# Designing a minibinder against a clostridial DUF5071 protein

The target was a DUF5071 domain-containing protein from Clostridia, possibly a single domain of it: MTSLRDLIPKHKFDNSTIDQLCKLIDNEIEPIIFDLLKWLQDYNWPIAKDILPVVVLHQSIAMPHILTILQGNDIMWKYWVIKLMIPYLIYPNKQLVKSELERLSSLEIINEDIREIVNLSKDSLHFTIPDKHN

The starting binder was a 71-residue helical minibinder: MDEIALRLNIFRLYRFLKKNGKKYPELAKEAEEVLYNYDKFYVDYSPDNPPIPSEEFIQKLESVAEKIEKQ

A model of the two together, with the target as the first chain:
Amino acid sequence: MTSLRDLIPKHKFDNSTIDQLCKLIDNEIEPIIFDLLKWLQDYNWPIAKDILPVVVLHQSIAMPHILTILQGNDIMWKYWVIKLMIPYLIYPNKQLVKSELERLSSLEIINEDIREIVNLSKDSLHFTIPDKHN
Amino acid sequence: MDEIALRLNIFRLYRFLKKNGKKYPELAKEAEEVLYNYDKFYVDYSPDNPPIPSEEFIQKLESVAEKIEKQ
């Protein structure tokens, strides 16, 4: 008897459930996708590298949570989401985050942490150039 | 120090090492020691159940982070 929540990694080295996570379709994984996104809060965690392809694969159901992360106060979580997920979003989902990236790129730079977010957001907007038909 | 602040300070140490570590080798050694201790002593870390860092670790992290800001 394996509940869906048992598939959420239990610590930063726990890759025991990744093969099972990779077999799920959108509606099966949806109740835990936000918990999986929490593992991108620090990409130096070994498990984050295994989680990233899973959440990118299920990006359509992740989009509301991605927007929440970009609007929130966890600077490092949004840094990793912008750096690692945004480049791999399909065109419709890139459009969903475009105005948030524009907002973040226009923040007043009051410290180096904000500067990193501003610069990354600007770079993310520029890297959509090959996708101009969007 | 709450969890978000802890992770931000850890990120600041990684950023310093990447951008300025060679320029300030003694401070880089201090930052590397903090990061080594973070990785070694907090193996069971999870976002849903983060361990409570020792006061000694927090004081060292804050000291190194302050030195980095003054560069």
């Amino acid at each position: 008897m394996t509940s869906l929540r048992d598939l959420i990694p239990k610590h930063k080295f726990d890759n025991s459930t990744i093969d099972q996570l990779c077999k799920l379709i959108d509606n099966e994984i949806e109740p835990i996708i936000f918990d999986l996104l929490k593992w991108l809060q620090d990409y130096n965690w070994p498990i984050a590298k295994d989680i990233l392809p899973v959440v990118v694969l299920h990006q359509s159901i992740a989009m509301p949570h991605i927007l929440t992360i970009l609007q929130g106060n966890d600077i490092m979580w949004k840094y990793w989401v912008i750096k690692l997920m945004i480049p791999y979003l399909i065109y419709p989902n890139k459009q969903l985050v475009k105005s948030e990236l524009e907002r973040l790129s226009s923040l007043e730079i009051i410290n180096e942490d904000i500067r990193e977010i501003v610069n990354l957001s600007k770079d993310s907007l520029h890297f959509t150039i090959p996708d101009k038909h969007n | 120090m709450d969890e978000i602040a802890l992770r931000l300070n850890i990120f600041r140490l990684y950023r310093f090492l990447k951008k300025n570590g060679k320029k300030y080798p003694e401070l880089a050694k201090e930052a590397e020691e903090v990061l080594y201790n973070y990785d070694k002593f907090y193996v069971d870390y999870s976002p849903d159940n983060p361990p409570i860092p020792s006061e000694e670790f927090i004081q060292k992290l804050e000291s190194v982070a302050e030195k980095i800001e003054k560069q």

The site ran from a target loop carrying K10, H11, K12 and F13, across a largely aromatic and nonpolar middle formed by W39, W45, M76 and Y79, to an acidic patch of E112, D113 and E116. The binder's first helix lay along the middle and the acidic patch, while its second helix and the following loop met the target's K12, K38 and W39.

All structures and binding effects described here were computed, and none was measured in a laboratory. Each design was made from the incumbent, the best design up to that point, and compared with it.

## The rim of the site

Design 1 made two replacements in the first helix, I4K and Y14R. I4 had rested against the target's D74, and Y14 against its N44. Predicted binding was improved, and this design became the incumbent. K4 stayed against D74 and added a hydrogen bond to the target's N73, while R14 kept the N44 contact. Long polar side chains plausibly suited these polar neighbors, though the credit could not be divided between them.

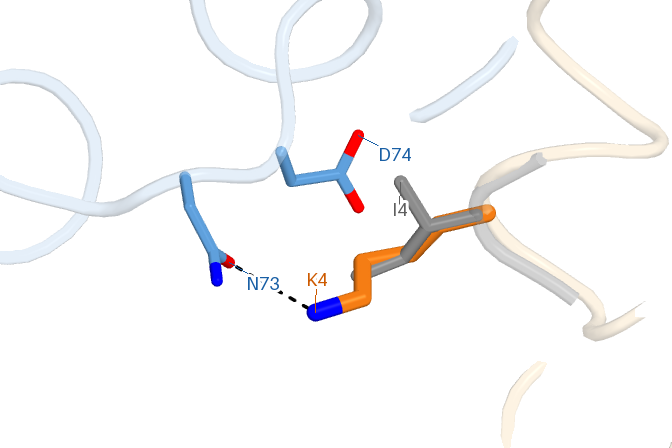
I4K beside the target's N73 and D74, with the old side chain in gray, the new one in orange and target residues in blue. The close-ups each come from a single predicted structure, whose polar contacts are dashed; some don't hold up in repeat predictions, and the text doesn't count them.

Design 2 introduced D48S in the binder's loop, where the aspartate had formed a salt bridge with the target's K38 but also sat near its D35. The replacement was computed to be favorable and was kept. S48 only grazed those two residues, which suggested that relieving the repulsion from D35 was worth more than the salt bridge.

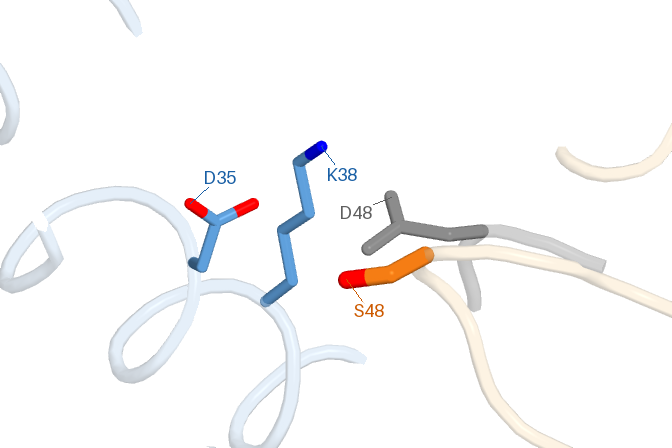
D48S with the target's D35 and K38.

Design 3 combined R14N and V43W. R14 had lain against the target's N44, and V43, in the second helix, against its F13. Predicted binding was much weaker, and both were dropped. N14 scarcely reached N44, W43 still met F13, and the binder's D39 gained a salt bridge with the target's K12. Lost reach at position 14 or excess bulk at 43 could have been responsible.

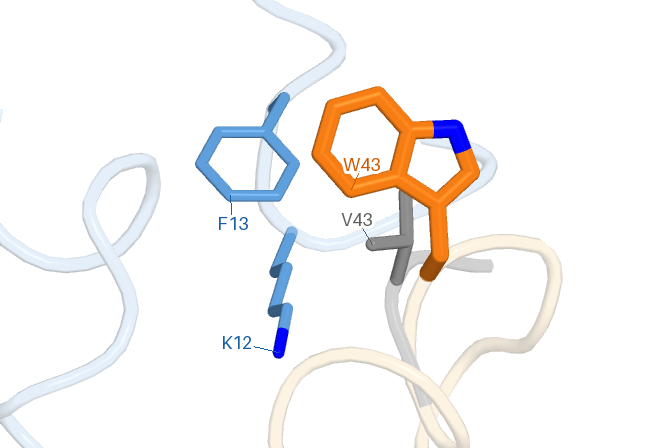
V43W with the target's K12 and F13.

## The first helix and its neighbors

Design 4 tested R15L alone. R15 had lain against the target's E112 and E116 and formed salt bridges with D113 and E116. This design underperformed in silico and was discarded. L15 still touched D113 and E116, and nearby nonpolar contacts shifted, but the salt bridges were gone. The acidic patch probably needed a positive charge here, which leucine could not supply.

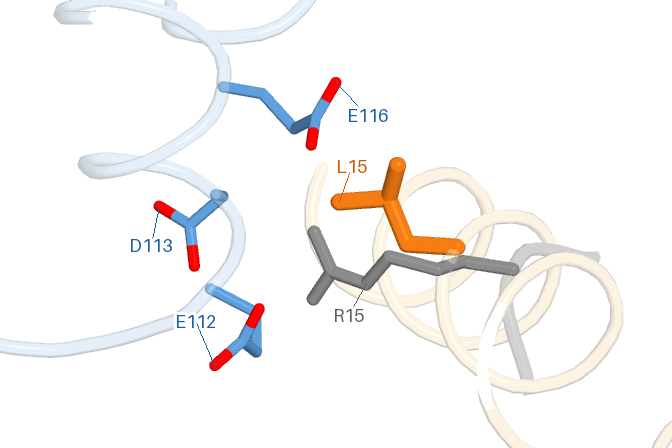
R15L with the target's E112, D113 and E116.

Design 5 carried E3D and A5E near the binder's N terminus. E3 had only brushed the target's Q41, and A5 had no persistent contact. Predicted binding was stronger, so both entered the incumbent. D3 remained marginal, E5 made no lasting contact, and the binder's Y45 lost a backbone hydrogen bond with the target's K12. These contacts did not explain the gain.

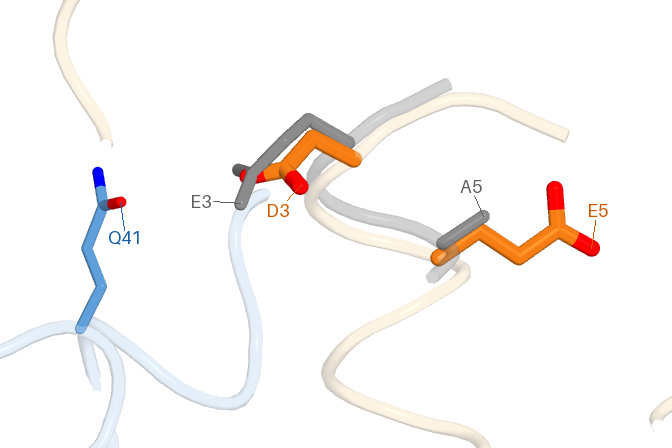
E3D and A5E with the target's Q41.

Design 6 paired L8K with V43L. L8 had sat against the target's I75, M76 and D113, while V43 by now only skimmed its H11, K12 and F13. Predicted binding was essentially unchanged, and the incumbent stayed. K8 retained only D113, L43 settled against F13, and the binder's F11 picked up the target's W80. Small losses and gains may have cancelled.

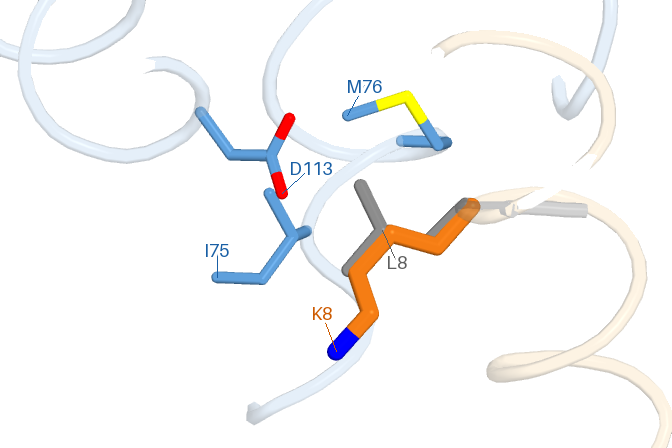
L8K with the target's I75, M76 and D113.

Design 7 made R12A and Y38F. The binder's R12 had formed a salt bridge with the target's D113, and its Y38 had lightly touched the target's D42 and W45. The pair was computed to be strongly unfavorable and was not kept. A12 made no stable contact, F38 just reached the target's K12, and the binder's Y42 lost its hydrogen bond to the K12 backbone. The missing salt bridge was a likely cause, although the lost tyrosine hydroxyl could also have mattered.

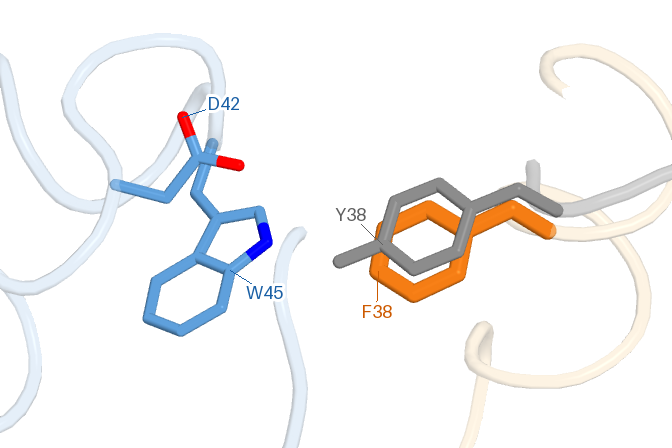
Y38F with the target's D42 and W45.

## The third helix

Design 8 introduced I68V at a position with no sustained target contact. Predicted binding was about the same, and the incumbent was retained. V68 also stayed clear of the target, so removing a methyl group there presumably left the interface undisturbed.

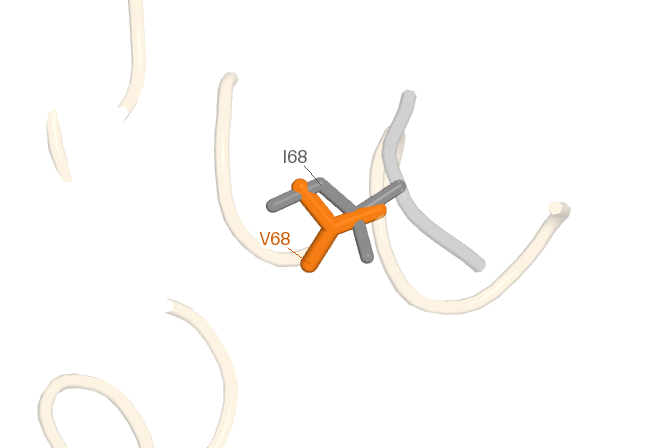
I68V, with no target residue near enough to be drawn.

## The central surface and the acidic patch

Design 9 combined L8K with F11I. L8 had contacted the target's I75, M76 and D113, and F11 its M76, Y79 and E116. Predicted binding was sharply reduced, and the design was set aside. K8 hardly met D113, while I11 touched the target's D42 and M76 but no longer Y79 or E116. The binder's R15 and K19 also lost contacts with the acidic patch, although its D39 gained a salt bridge with the target's K12. Because L8K had been tolerated in design 6, suspicion fell on F11I: a short, branched side chain probably could not cover the same surface as a ring.

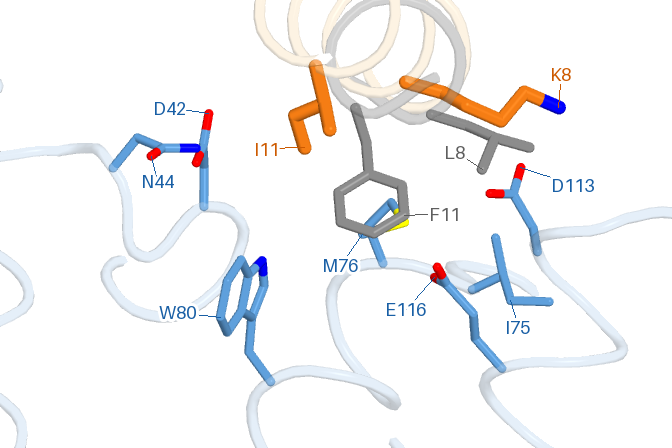
F11I and L8K with the target's D42, N44, I75, M76, W80, D113 and E116.

Design 10 made K19E and S46A. K19 had formed a salt bridge with the target's E112, and S46 had rested on its W39. The design underperformed badly in silico, and neither replacement was kept. E19 had no lasting contact and A46 stayed on W39. The binder's P47 lost the target's W45, while its F11 gained the target's W80. Placing a negative charge near the acidic patch was a plausible cause, but a disturbed loop could not be excluded.

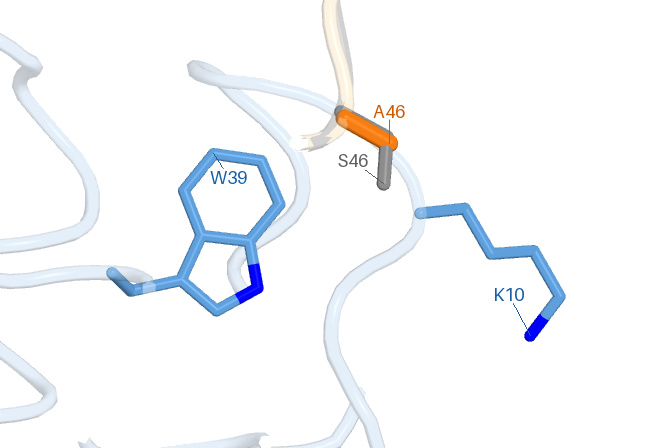
S46A with the target's K10 and W39.

Design 11 brought together R7L and D44E. R7 had lain against the target's Q41 and W45 and formed a salt bridge with its D74, whereas D44 had only grazed the target's K10 and H11. Predicted binding was far weaker, and the incumbent stood. The binder could not be placed reliably, so its new contacts were unknown. R7 had been much more involved in the interface, making its loss the likelier cause.

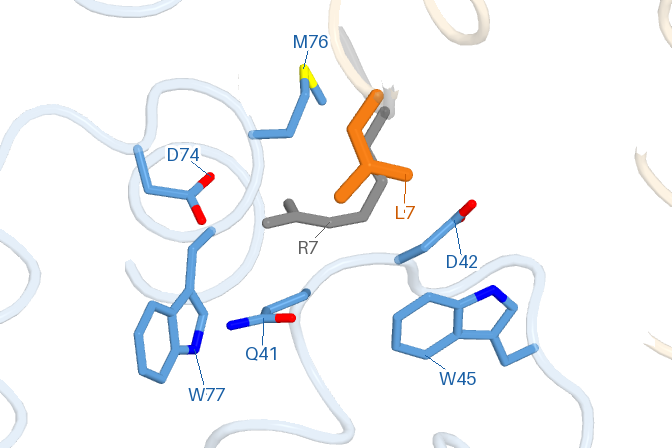
R7L, with the variant overlaid on the earlier design's pose, and the target's Q41, D42, W45, D74, M76 and W77.

Design 12 carried R15H and K19N. R15 had formed salt bridges with the target's E112, D113 and E116, and K19 with E112. Together they were computed to be highly unfavorable and were dropped. H15 made only slight contact with E116, N19 had no stable partner, and the binder's F11 lost E116. Both new side chains were shorter and largely uncharged, which probably left this end of the helix little hold on the acidic patch.

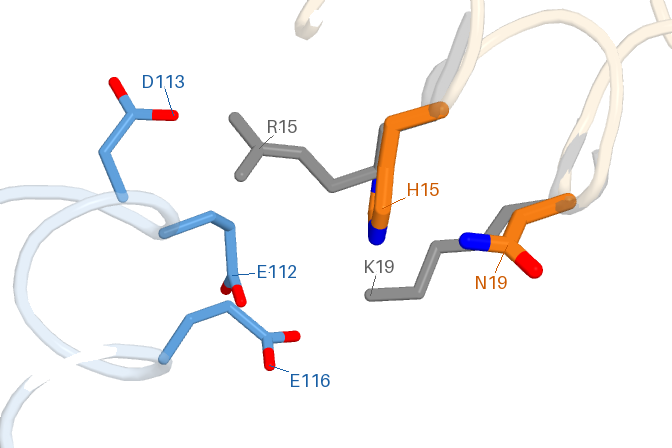
R15H and K19N with the target's E112, D113 and E116.

Design 13 made R7H and R15F, changing the arginine paired with the target's D74 and the one paired with its E112, D113 and E116. Predicted binding was greatly reduced, and the design was discarded. No dependable binding geometry emerged. Neither ring was likely to reproduce arginine's charge and reach, but their separate costs were unknown.

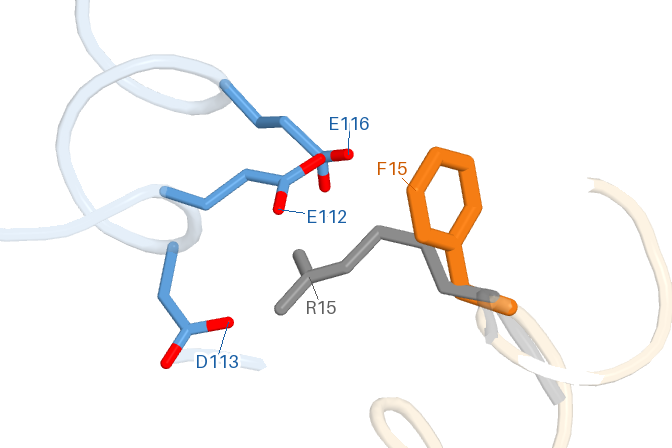
R15F, with the variant overlaid on the earlier design's pose, and the target's E112, D113 and E116.

Design 14 tested R7L by itself, at the position that had touched the target's Q41, W45 and D74. It underperformed in silico by a wide margin and was not adopted. The binder's placement was again uncertain, so R7L was sufficient for a loss like that of design 11. Arginine probably suited this spot because it could lie along W45 and still pair with D74, while leucine offered only nonpolar contact.

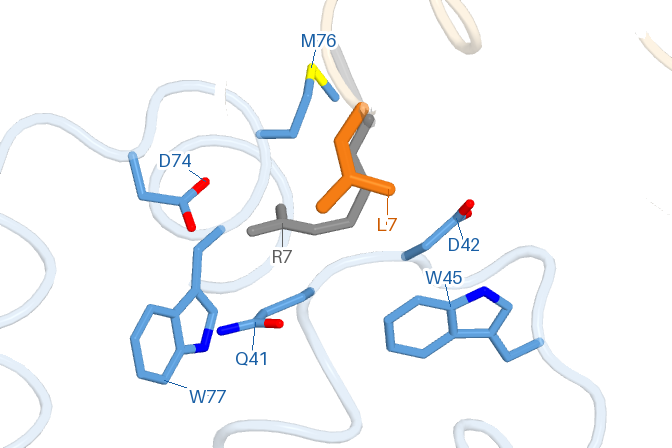
R7L alone, overlaid on the earlier design's pose, with the target's Q41, D42, W45, D74, M76 and W77.

Design 15 combined K19A and V43A. K19 had paired with the target's E112, and V43 had been in light contact with its H11, K12 and F13. Predicted binding was effectively unchanged, leaving the incumbent in place. A19 lost the salt bridge, and A43 remained marginal. The K19 salt bridge therefore seemed dispensable. This pointed to the added negative charge or S46A in design 10, and to R15H in design 12.

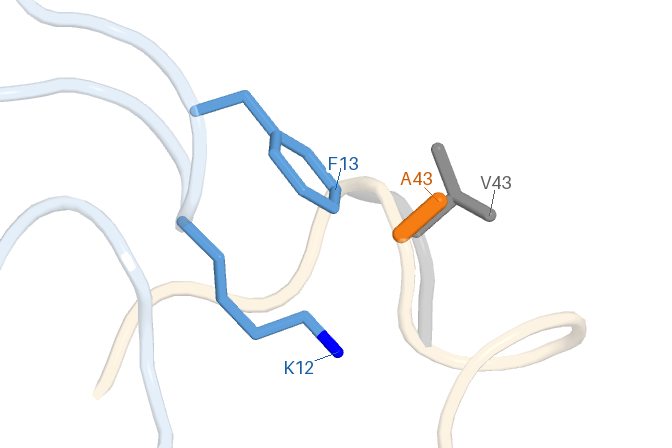
V43A with the target's K12 and F13.

## The K12 loop and the aromatic contacts

Design 16 introduced D39S in the second helix, where the aspartate had only brushed the target's K12. The replacement was computed to be roughly neutral and was not carried forward. S39 was similarly peripheral, and the binder's R14 gained a salt bridge with the target's D42. The negative charge at 39 apparently contributed little.

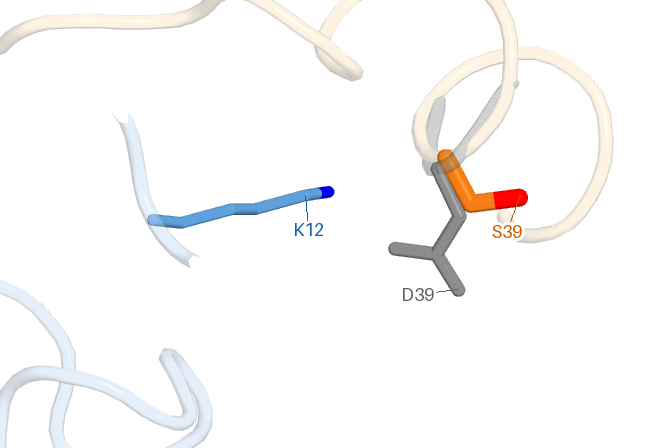
D39S with the target's K12.

Design 17 made F11W and Y45H. The binder's F11 had sat against the target's M76, Y79 and E116, and its Y45 against the target's K12 and W45. This design outperformed the incumbent in silico and replaced it. W11 kept those contacts and added a hydrogen bond to E116, while H45 only skimmed the target's K10, H11, K12 and W39. The binder's Y42 now lay against K12 and W39 and bonded to K12 backbone to backbone, and its L8 lost the target's M76. Tryptophan plausibly helped by combining a broad ring with a hydrogen-bond donor, but the rearrangement near H45 might have contributed too.

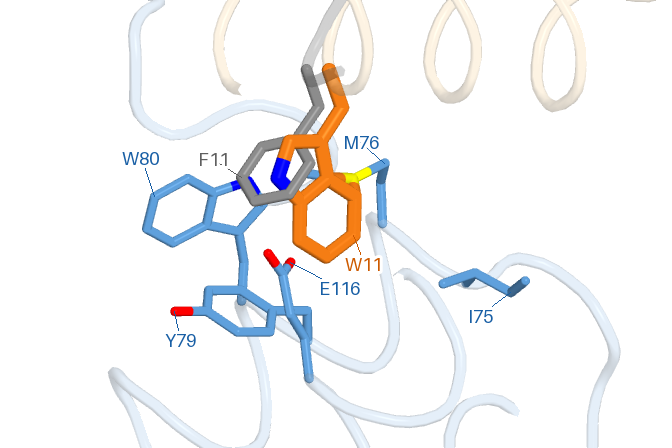
F11W with the target's I75, M76, Y79, W80 and E116.

Design 18 paired D39N with Y42N. Both binder residues had made hydrogen bonds involving backbone with the target's K12, and Y42 had also rested against K12, W39 and W45. Predicted binding was about unchanged, and the incumbent remained. N39 had no persistent contact, while N42, V43 and H45 all hydrogen-bonded to K12. The binder's L8 lost the target's D113, and its S48 lost a hydrogen bond to the target's D35. The new bonds to K12 may have offset these losses and the missing ring.

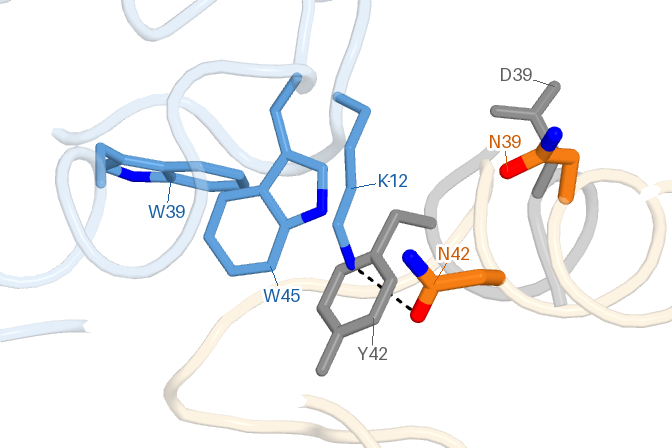
Y42N and D39N with the target's K12, W39 and W45.

## What the target asked of a binder

The best design overall was design 17, which carried E3D, I4K, A5E, F11W, Y14R, Y45H and D48S. Its predicted binding was much stronger than that of the starting binder, and its interface was modelled with confidence.

Its sequence was: MDDKELRLNIWRLRRFLKKNGKKYPELAKEAEEVLYNYDKFYVDHSPSNPPIPSEEFIQKLESVAEKIEKQ

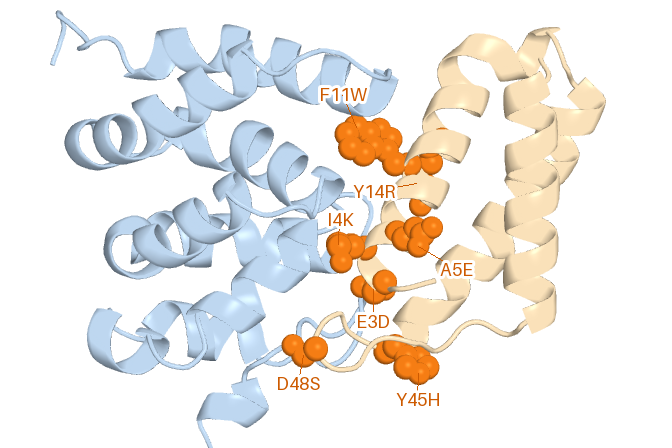
The final complex, with the target in pale blue, the binder in pale orange and side chains that differ from the start as orange spheres.

The predictions favored a first helix that set positive charges around an aromatic center. The clearest evidence, from single replacements, was for arginine at binder position 7, against the target's W45 and D74, and at position 15, against its acidic patch. Paired replacements also supported R12 opposite the target's D113 and an aromatic residue at 11, with tryptophan reaching the target's M76, Y79 and E116.

At the rim, the predictions favored long, basic side chains at binder positions 4 and 14, tested together, and serine over aspartate at 48 beside the target's D35. The binder's S46 and P47 stayed against the target's W39, and hydrogen bonds to the target's K12 could be made in several ways. Binder positions 8, 19, 39, 42, 43 and 68 each accepted some change with little net predicted effect.

The predictions argued most directly against leucine in place of R7 or R15. They also warned against alanine at 12, isoleucine at 11, glutamate at 19, and either asparagine at 14 or tryptophan at 43, although each of these was tested only alongside another replacement.